# Loop substitutions in a nanobody against a fungal polysaccharide biosynthesis domain

Target, a fungal polysaccharide biosynthesis domain-containing protein: MHHAETYFKLISSFDASKLRLTNIDDEILKDFEENFPEIDVLHLDEKHFKTPEAKEKWRVWINKYEKRVNEFNFGSLIRTDARDDYTEQNTMFGVRMQFYAIEIARNKKGLNDAVRKQ

Starting nanobody: EVQLVESGGGLVQPGGSLRLSCAASGRTFGSYEMAWFRQAPGQEREFVAGINVVGDRTLYADSVRGRFTNSRDNSKNTLYLQMNSLRAEDTAVYYCAARDLIDYSDDYPPSSFNYWGQGTLVTVSS

Predicted structure:
């Protein structure tokens, strides 16, 4: 089962604001917000992920978690817009730490409520 | 950091075979895509073979397809290139390279690789 499919089932079925994605979600969120204030987690802009400068910034940030977060640098699918499902047009390939940073922020801000089933 | 060390280069006759190894140390080997590149004198570094993280998908340059086999053993942190039916034009310094998945793309441009070995010389001469 794909990691993305399992995760999407959880956020669509339960209160996403209560989900814990890592042992250190609060630390990851604080660190992410300090280092990536330019990123709008409601709707991601690829320029903040795919330019050479963005990639190097992310690489340095991600590697800090090598011994702190399991599977920290594995491939991960990330929804571009928090309001839509994992469709081809709404999916970006990224790294697990990017997924955690974005989804922890989305969950704390209630942005994943848009995909929750009634 | 990932450190890469190639071995197995040498002098071989046309039609012969050689097996290159690339030992990786440092970060977890199994989360990197790996590739072989080569550079002949006076030429740009060129792609030879690439392999995904799991090792079940490989891509080869047209010039080596059917003659070279790229494989990896994640338990030994080692990448291999089996080179068969060697030709004079295969003479080059062969480089092992690694990239994390931030640099993932469908192909293997040299600019997408952030870790490189120092190379091992392969000479094919009659």
């Amino acid at each position: 089962m794909h990691h993305a499919e399992t995760y999407f089932k959880l956020i669509s079925s339960f209160d996403a604001s209560k989900l814990r994605l890592t042992n250190i979600d609060d630390e990851i969120l604080k660190d992410f917000e300090e280092n990536f204030p330019e990123i709008d987690v409601l709707h991601l802009d690829e320029k903040h992920f795919k330019t050479p400068e963005a990639k190097e910034k992310w690489r340095v940030w991600i590697n800090k978690y090598e011994k702190r977060v399991n599977e920290f640098n594995f491939g991960s699918l990330i929804r571009t817009d928090a309001r839509d499902d994992y469709t081809e047009q709404n999916t970006m390939f990224g790294v697990r730490m990017q997924f955690y940073a974005i989804e922890i922020a989305r969950n704390k801000k209630g942005l994943n409520d848009a995909v929750r089933k009634q | 950091e990932v450190q890469l060390v190639e071995s197995g280069g040498g002098l071989v006759q046309p039609g012969g075979s050689l097996r290159l190894s690339c030992a990786a140390s440092g970060r977890t080997f199994g989360s990197y895509e790996m590739a072989w590149f080569r550079q002949a004198p006076g030429q740009e570094r060129e792609f030879v073979a690439g392999i995904n993280v799991v090792g079940d998908r490989t891509l080869y340059a047209d010039s080596v397809r059917g003659r070279f086999t790229n494989s990896r053993d994640n338990s030994k942190n080692t990448l291999y290139l089996q080179m068969n039916s060697l030709r004079a034009e295969d003479t080059a310094v062969y480089y092992c390279a690694a990239r994390d998945l931030i640099d993932y793309s469908d192909d293997y441009p040299p600019s997408s690789f952030n870790y490189w070995g120092q190379g091992t010389l392969v000479t094919v001469s009659s």

The site combines a basic, helical surface (Lys55, Arg59, Ile62) with an aromatic patch (Phe74 in a loop, Phe93 in a strand). The nanobody's CDR3 spans both, while CDR1 reaches target Asn63, Glu66 and Asn73. Numbering is sequential along each chain and follows no antibody scheme.

Nothing here has been assayed, and all structures and effects on binding are model predictions. Each mutant is compared with the parent, the best design up to that point. Changed residues always belong to the nanobody, and their contact partners to the target.

## CDR3 and the aromatic patch

The first mutant is G30R/L101N. Gly30 in CDR1 has no steady contact, whereas Leu101 in CDR3 packs against Phe74 and Phe93. The result is a large loss of predicted affinity, with no reliable pose. A polar amide may replace leucine poorly in this setting, but the paired changes cannot be separated.

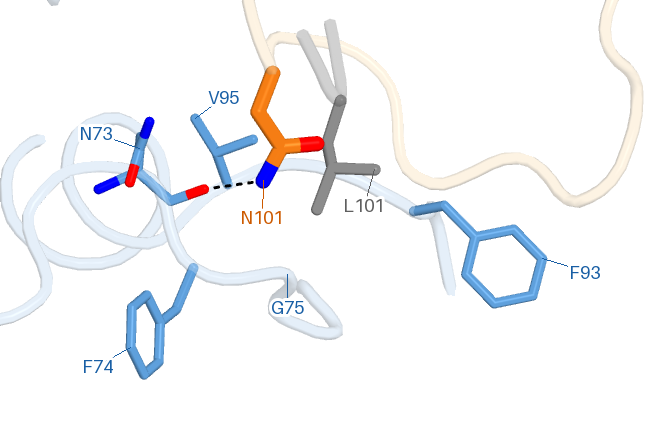
L101N near target Asn73, Phe74 and Phe93, with the old side chain gray, the new one orange and target residues blue. Dashes in these pictures mark polar contacts in a single prediction; the text counts only contacts that most of the models share.

V54I/L101N combines the same leucine replacement with a change at Val54, a CDR2 residue without a steady partner. Modelled binding falls relative to the parent, and the pose is again uncertain. Suspicion rests on the shared L101N, although it is not tested alone.

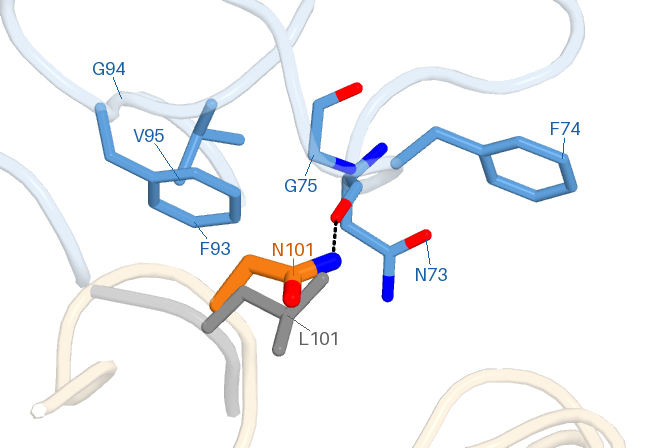
L101N near target Phe74, Gly75 and Phe93.

D103H/Y104S alters CDR3 where Asp103 forms salt bridges with Lys55 and Arg59 and Tyr104 lies against Phe93. It is predicted to be much the weaker binder, and has no dependable placement. Losing both a complementary charge and an aromatic ring plausibly loosens the loop's hold on each half of the site.

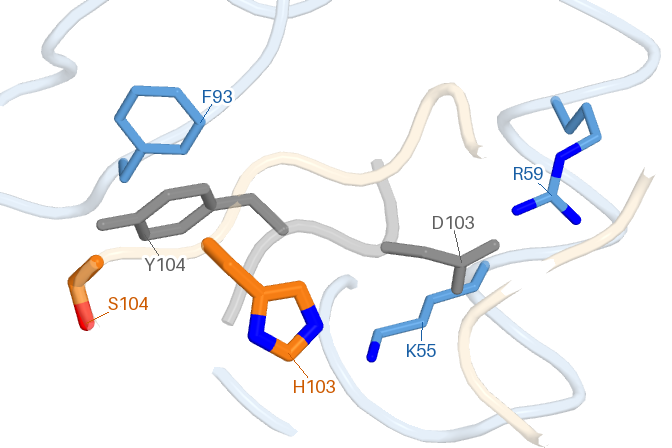
D103H/Y104S laid onto the parent's pose, with target Lys55, Arg59 and Phe93.

T28N/L101Y changes Thr28, which has no steady contact in CDR1, and the leucine on the aromatic patch. Predicted affinity drops sharply, and no pose is well supported. Tyrosine can pack with phenylalanines, but its ring may be too large for this space.

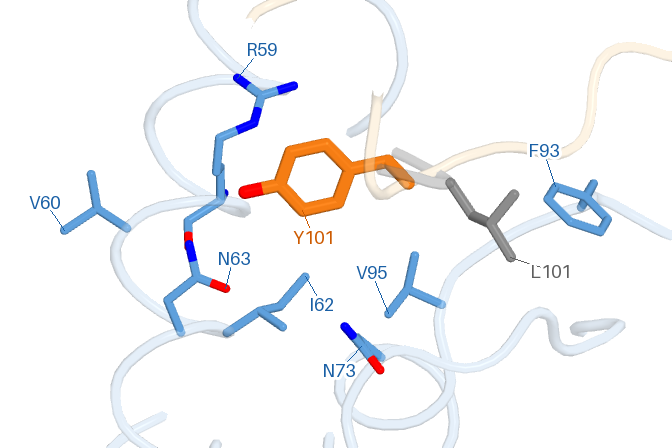
L101Y laid onto the parent's pose, with target Arg59, Ile62, Asn73 and Phe93.

In Y32F/Y104K, Tyr32 of CDR1 has no regular partner, while Tyr104 rests on Phe93. Computed binding shows a large loss against the parent, with the complex unresolved. Lysine offers no flat ring to Phe93 and brings positive charge toward a basic surface, either of which could contribute.

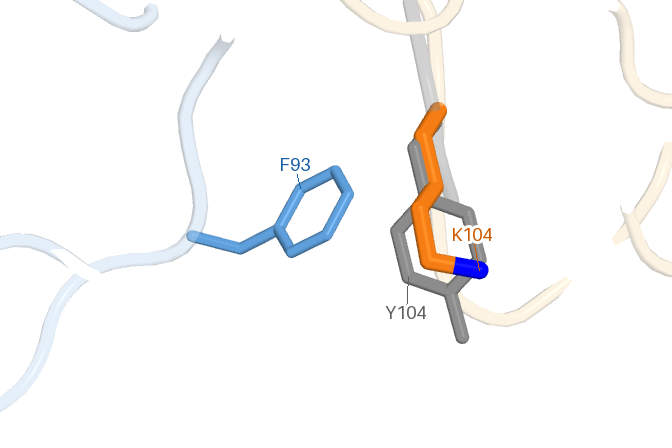
Y104K beside target Phe93.

## CDR1 and the flanks of CDR3

G30S/S112E changes a residue in CDR1 and another late in CDR3, neither in steady contact with the target. The mutant is expected to bind far more weakly and lacks a credible pose. The contacts do not explain this result.

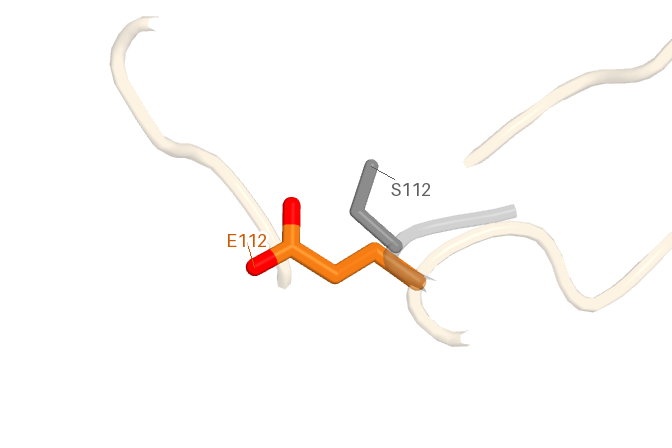
S112E, with no target residue close enough to be drawn.

S31D/L101N replaces Ser31, which hydrogen-bonds to Asn73, together with Leu101 on the two phenylalanines. Predicted affinity suffers a large loss, and the model settles on no pose. Disturbing two neighbouring attachments at once may be more than this parent tolerates.

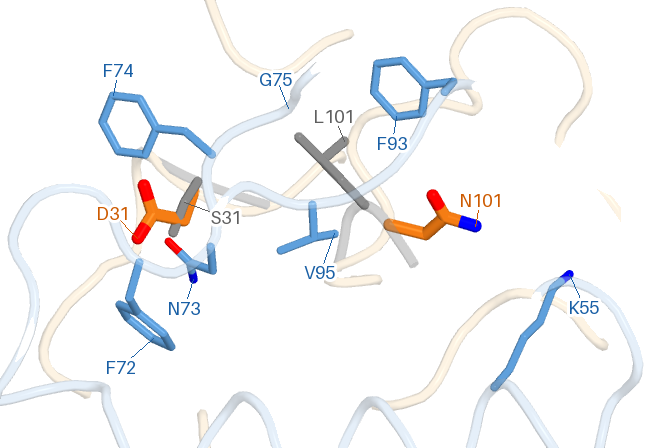
S31D/L101N laid onto the parent's pose, with target Asn73, Phe74 and Phe93.

S31M/L101W/I102D changes those same positions and Ile102, which packs against Lys55, Arg59 and Ile62. Modelled binding is far below the parent's, with no trustworthy placement. Methionine lacks the serine hydroxyl, tryptophan is bulky, and aspartate gives up nonpolar packing, so several causes are possible.

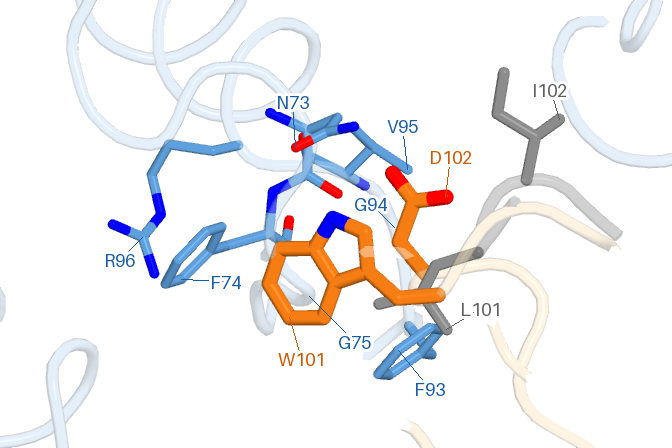
L101W/I102D laid onto the parent's pose, with target Phe74, Phe93, Val95 and Arg96.

R27E/I102F alters the same isoleucine along with Arg27 of CDR1, which packs and hydrogen-bonds with Asn63 and forms a salt bridge with Glu66. It is predicted to be a much weaker binder, without a secure pose. The reversed charge could repel Glu66, and a rigid ring may fit the helical surface badly.

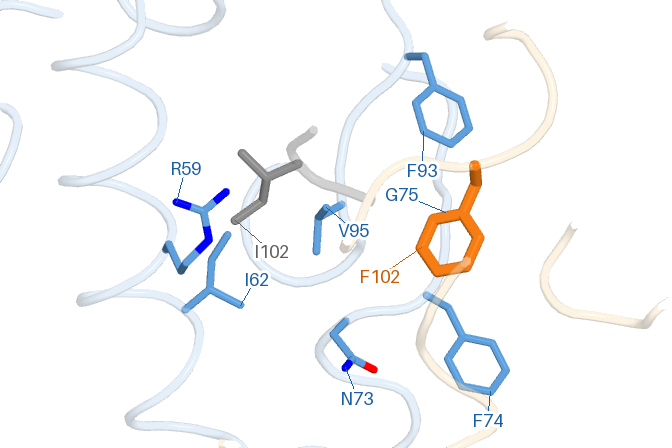
I102F laid onto the parent's pose, with target Arg59, Ile62, Phe93 and Val95.

## CDR2 and the neighbouring loops

V54I/G55N changes adjacent CDR2 residues, neither of which has a steady contact. The result is a large gain in predicted affinity, and the mutant becomes the parent. Ile54 now packs on Phe93, while Asn55 has no steady partner. The nanobody's Val53 also reaches Phe93, its Thr28 meets Phe74, and its Ile102 exchanges target Ile62 for Trp58. The salt bridges from Arg27 to Glu66 and from Asp103 to Lys55 are lost.

Broader coverage of the aromatic patch may outweigh those losses. Isoleucine's extra carbon suits such packing, but V54I also appeared in an unsuccessful mutant, so the credit belongs to the pair.

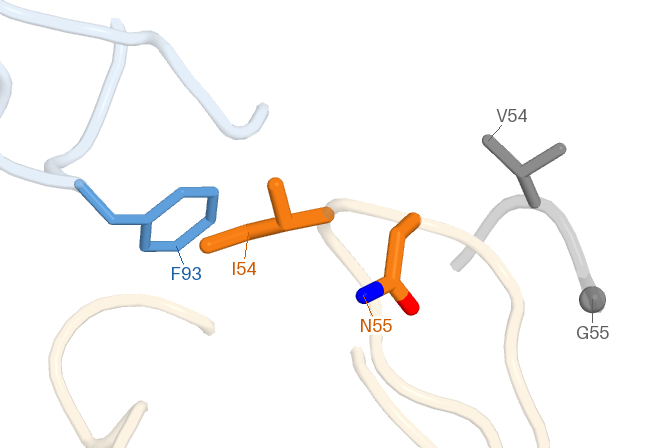
V54I/G55N beside target Phe93, with the old binder laid onto the new pose.

R27L/L101Y/I102K is built on this parent, in which Arg27 only grazes Asn73, Leu101 covers both phenylalanines, and Ile102 packs against Lys55, Trp58, Arg59 and Val95. Computed binding falls steeply, leaving no reliable pose. Tyrosine may again crowd position 101, and lysine would put a positive charge beside the target's basic residues.

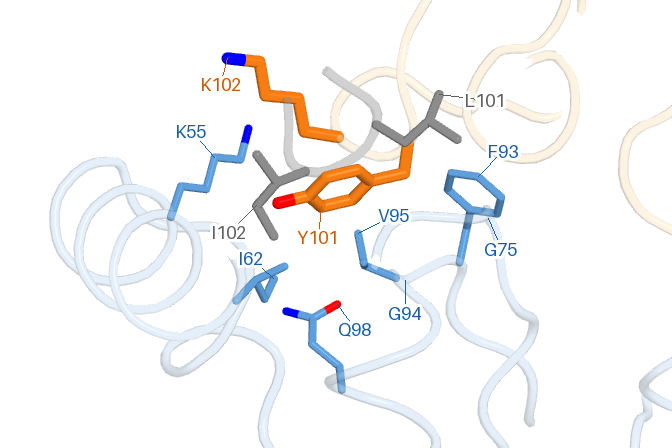
L101Y/I102K near target Lys55, Ile62, Phe93 and Val95.

G30R/T58P changes Gly30, now lightly touching Phe74 and Gly75, and Thr58 of CDR2, which has no steady contact. The mutant is the stronger binder by prediction and is carried forward. Arg30 packs on Phe74, whereas Pro58 gains no steady partner. Arginine's long side chain can lie along an aromatic ring, and proline might stiffen CDR2. Since G30R was also in the first mutant, any benefit probably depends on its surroundings.

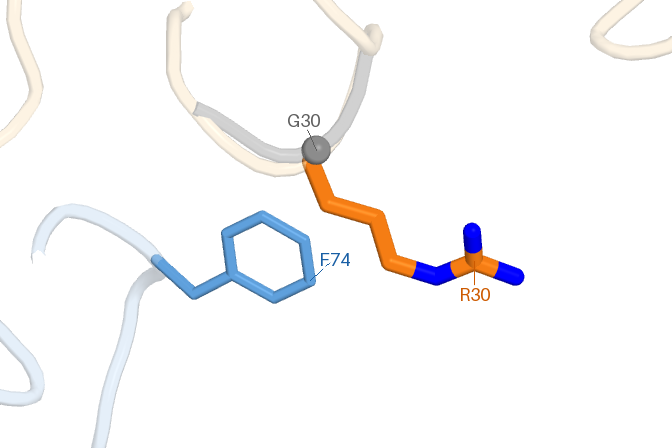
G30R beside target Phe74.

I54L/D103Y replaces Ile54, on Phe93, and Asp103, which retains its salt bridge with Arg59. Predicted affinity shows a large loss, and the pose is undetermined. As with D103H, removing the acid is a plausible cause, although leucine's different branching could also disturb the packing.

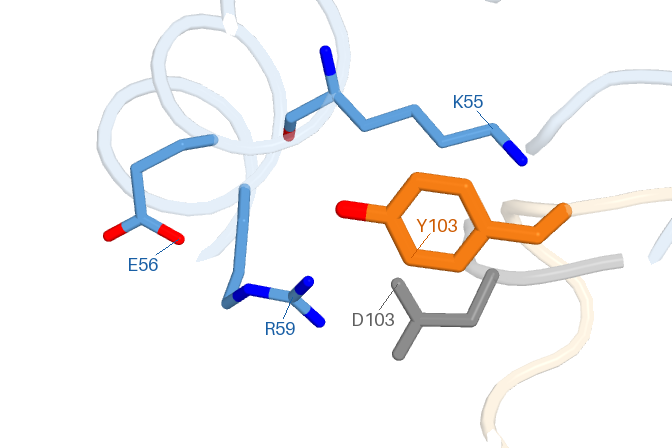
D103Y laid onto the parent's pose, with target Lys55, Glu56 and Arg59.

## Contacts around Asn73 and Phe93

L101N/Y104H/P109G lies entirely in CDR3. Leu101 packs on Phe74 and Phe93, Tyr104 touches Phe93 and hydrogen-bonds through its backbone to Lys55, and Pro109 has no steady contact. Modelled binding improves on the parent, which this mutant replaces. Asn101 hydrogen-bonds to the backbone of Asn73 and packs against Gly75 and Phe93. His104 preserves the tyrosine's contacts, and Gly109 has no steady partner. Elsewhere, the nanobody's Arg27 regains Glu66, Ser31 bonds to Asn73, Ile54 extends to Thr91, and Ile102 leaves Trp58.

Every earlier mutant carrying L101N was predicted to lose affinity. With Thr28 and Arg30 now covering Phe74, position 101 may be free to take a polar role, though the accompanying CDR3 changes could matter as much.

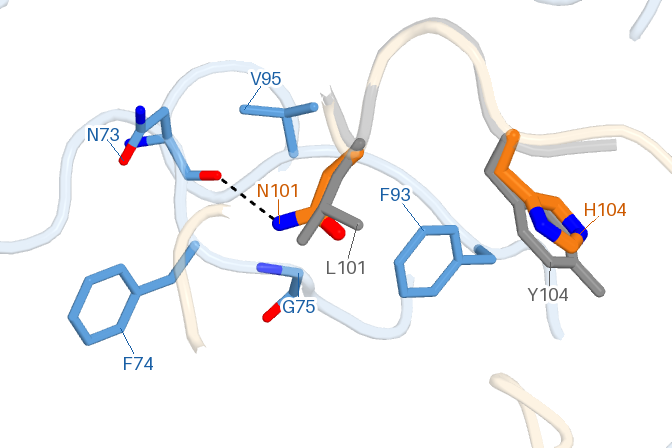
L101N/Y104H near target Asn73, Phe74, Gly75 and Phe93.

S31T/V53G/N101D changes Ser31, bonded to Asn73, Val53, packed on Phe93, and Asn101, which contacts Asn73, Gly75 and Phe93. It is expected to be far the weaker binder and has no convincing pose. Glycine removes a packing side chain, and aspartate cannot donate a hydrogen bond as the amide can. Threonine keeps a hydroxyl but may crowd it.

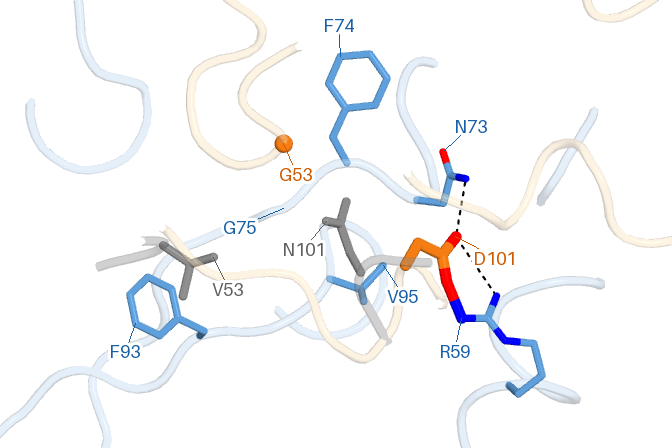
V53G/N101D near target Arg59, Asn73, Gly75 and Phe93.

T28V/S31V/I54V places valine at Thr28 (on Phe74), Ser31 (bonded to Asn73) and Ile54 (on Thr91 and Phe93). Predicted affinity falls heavily, with no dependable pose. The loss of the serine's hydrogen bond and the shorter reach at position 54 are likely contributors.

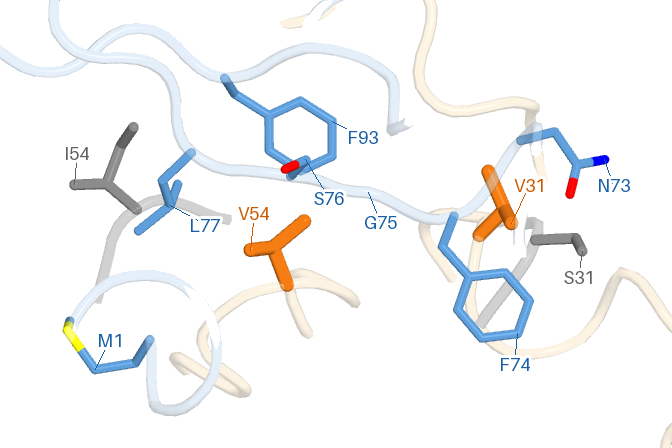
S31V/I54V laid onto the parent's pose, with target Asn73, Phe74, Leu77 and Phe93.

## The interface as a whole

The best design carries G30R/V54I/G55N/T58P/L101N/Y104H/P109G. It has a confidently modelled interface and is predicted to bind far better than the starting nanobody.

Final sequence: EVQLVESGGGLVQPGGSLRLSCAASGRTFRSYEMAWFRQAPGQEREFVAGINVINDRPLYADSVRGRFTNSRDNSKNTLYLQMNSLRAEDTAVYYCAARDNIDHSDDYGPSSFNYWGQGTLVTVSS

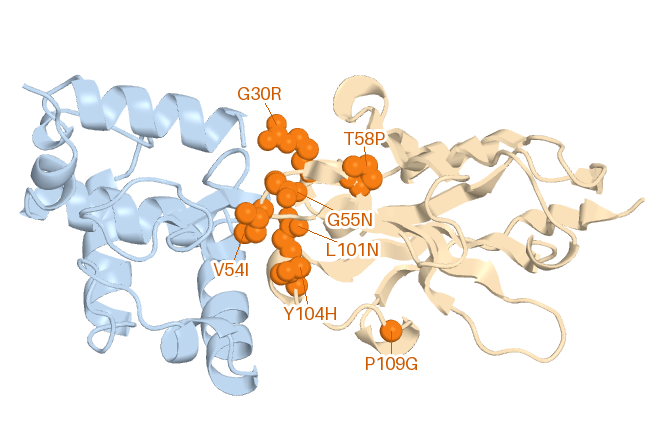
The final complex, with the target pale blue, the binder pale orange and side chains that differ from the start as orange spheres.

The predictions favor enclosing the target's aromatic patch with all three loops. Phe93 is met by aliphatic side chains at nanobody positions 53 and 54, a compact residue at 101 and a ring at 104. Phe74 is covered by Thr28 and Arg30; the latter also forms a backbone hydrogen bond with target Gly75, although its charge lies close to target Arg96. Asn73 is suited by a small hydroxyl at 31 and, in this final context, a neutral amide at 101.

On the helical side, the predictions favor aspartates at 100 and 103 facing Arg59, and isoleucine at 102 against Lys55 and Val95. Arginine at 27 complements Glu66, though that salt bridge is dispensable in some improved designs.

The changes to avoid are large aromatics or an acid at 101, charged or aromatic replacements at 102, loss of the acid at 103 or the ring at 104, and replacement of Ser31. Each occurs only alongside other changes, so these cautions are inferences, and a substitution disfavored in one parent may still be accommodated in another.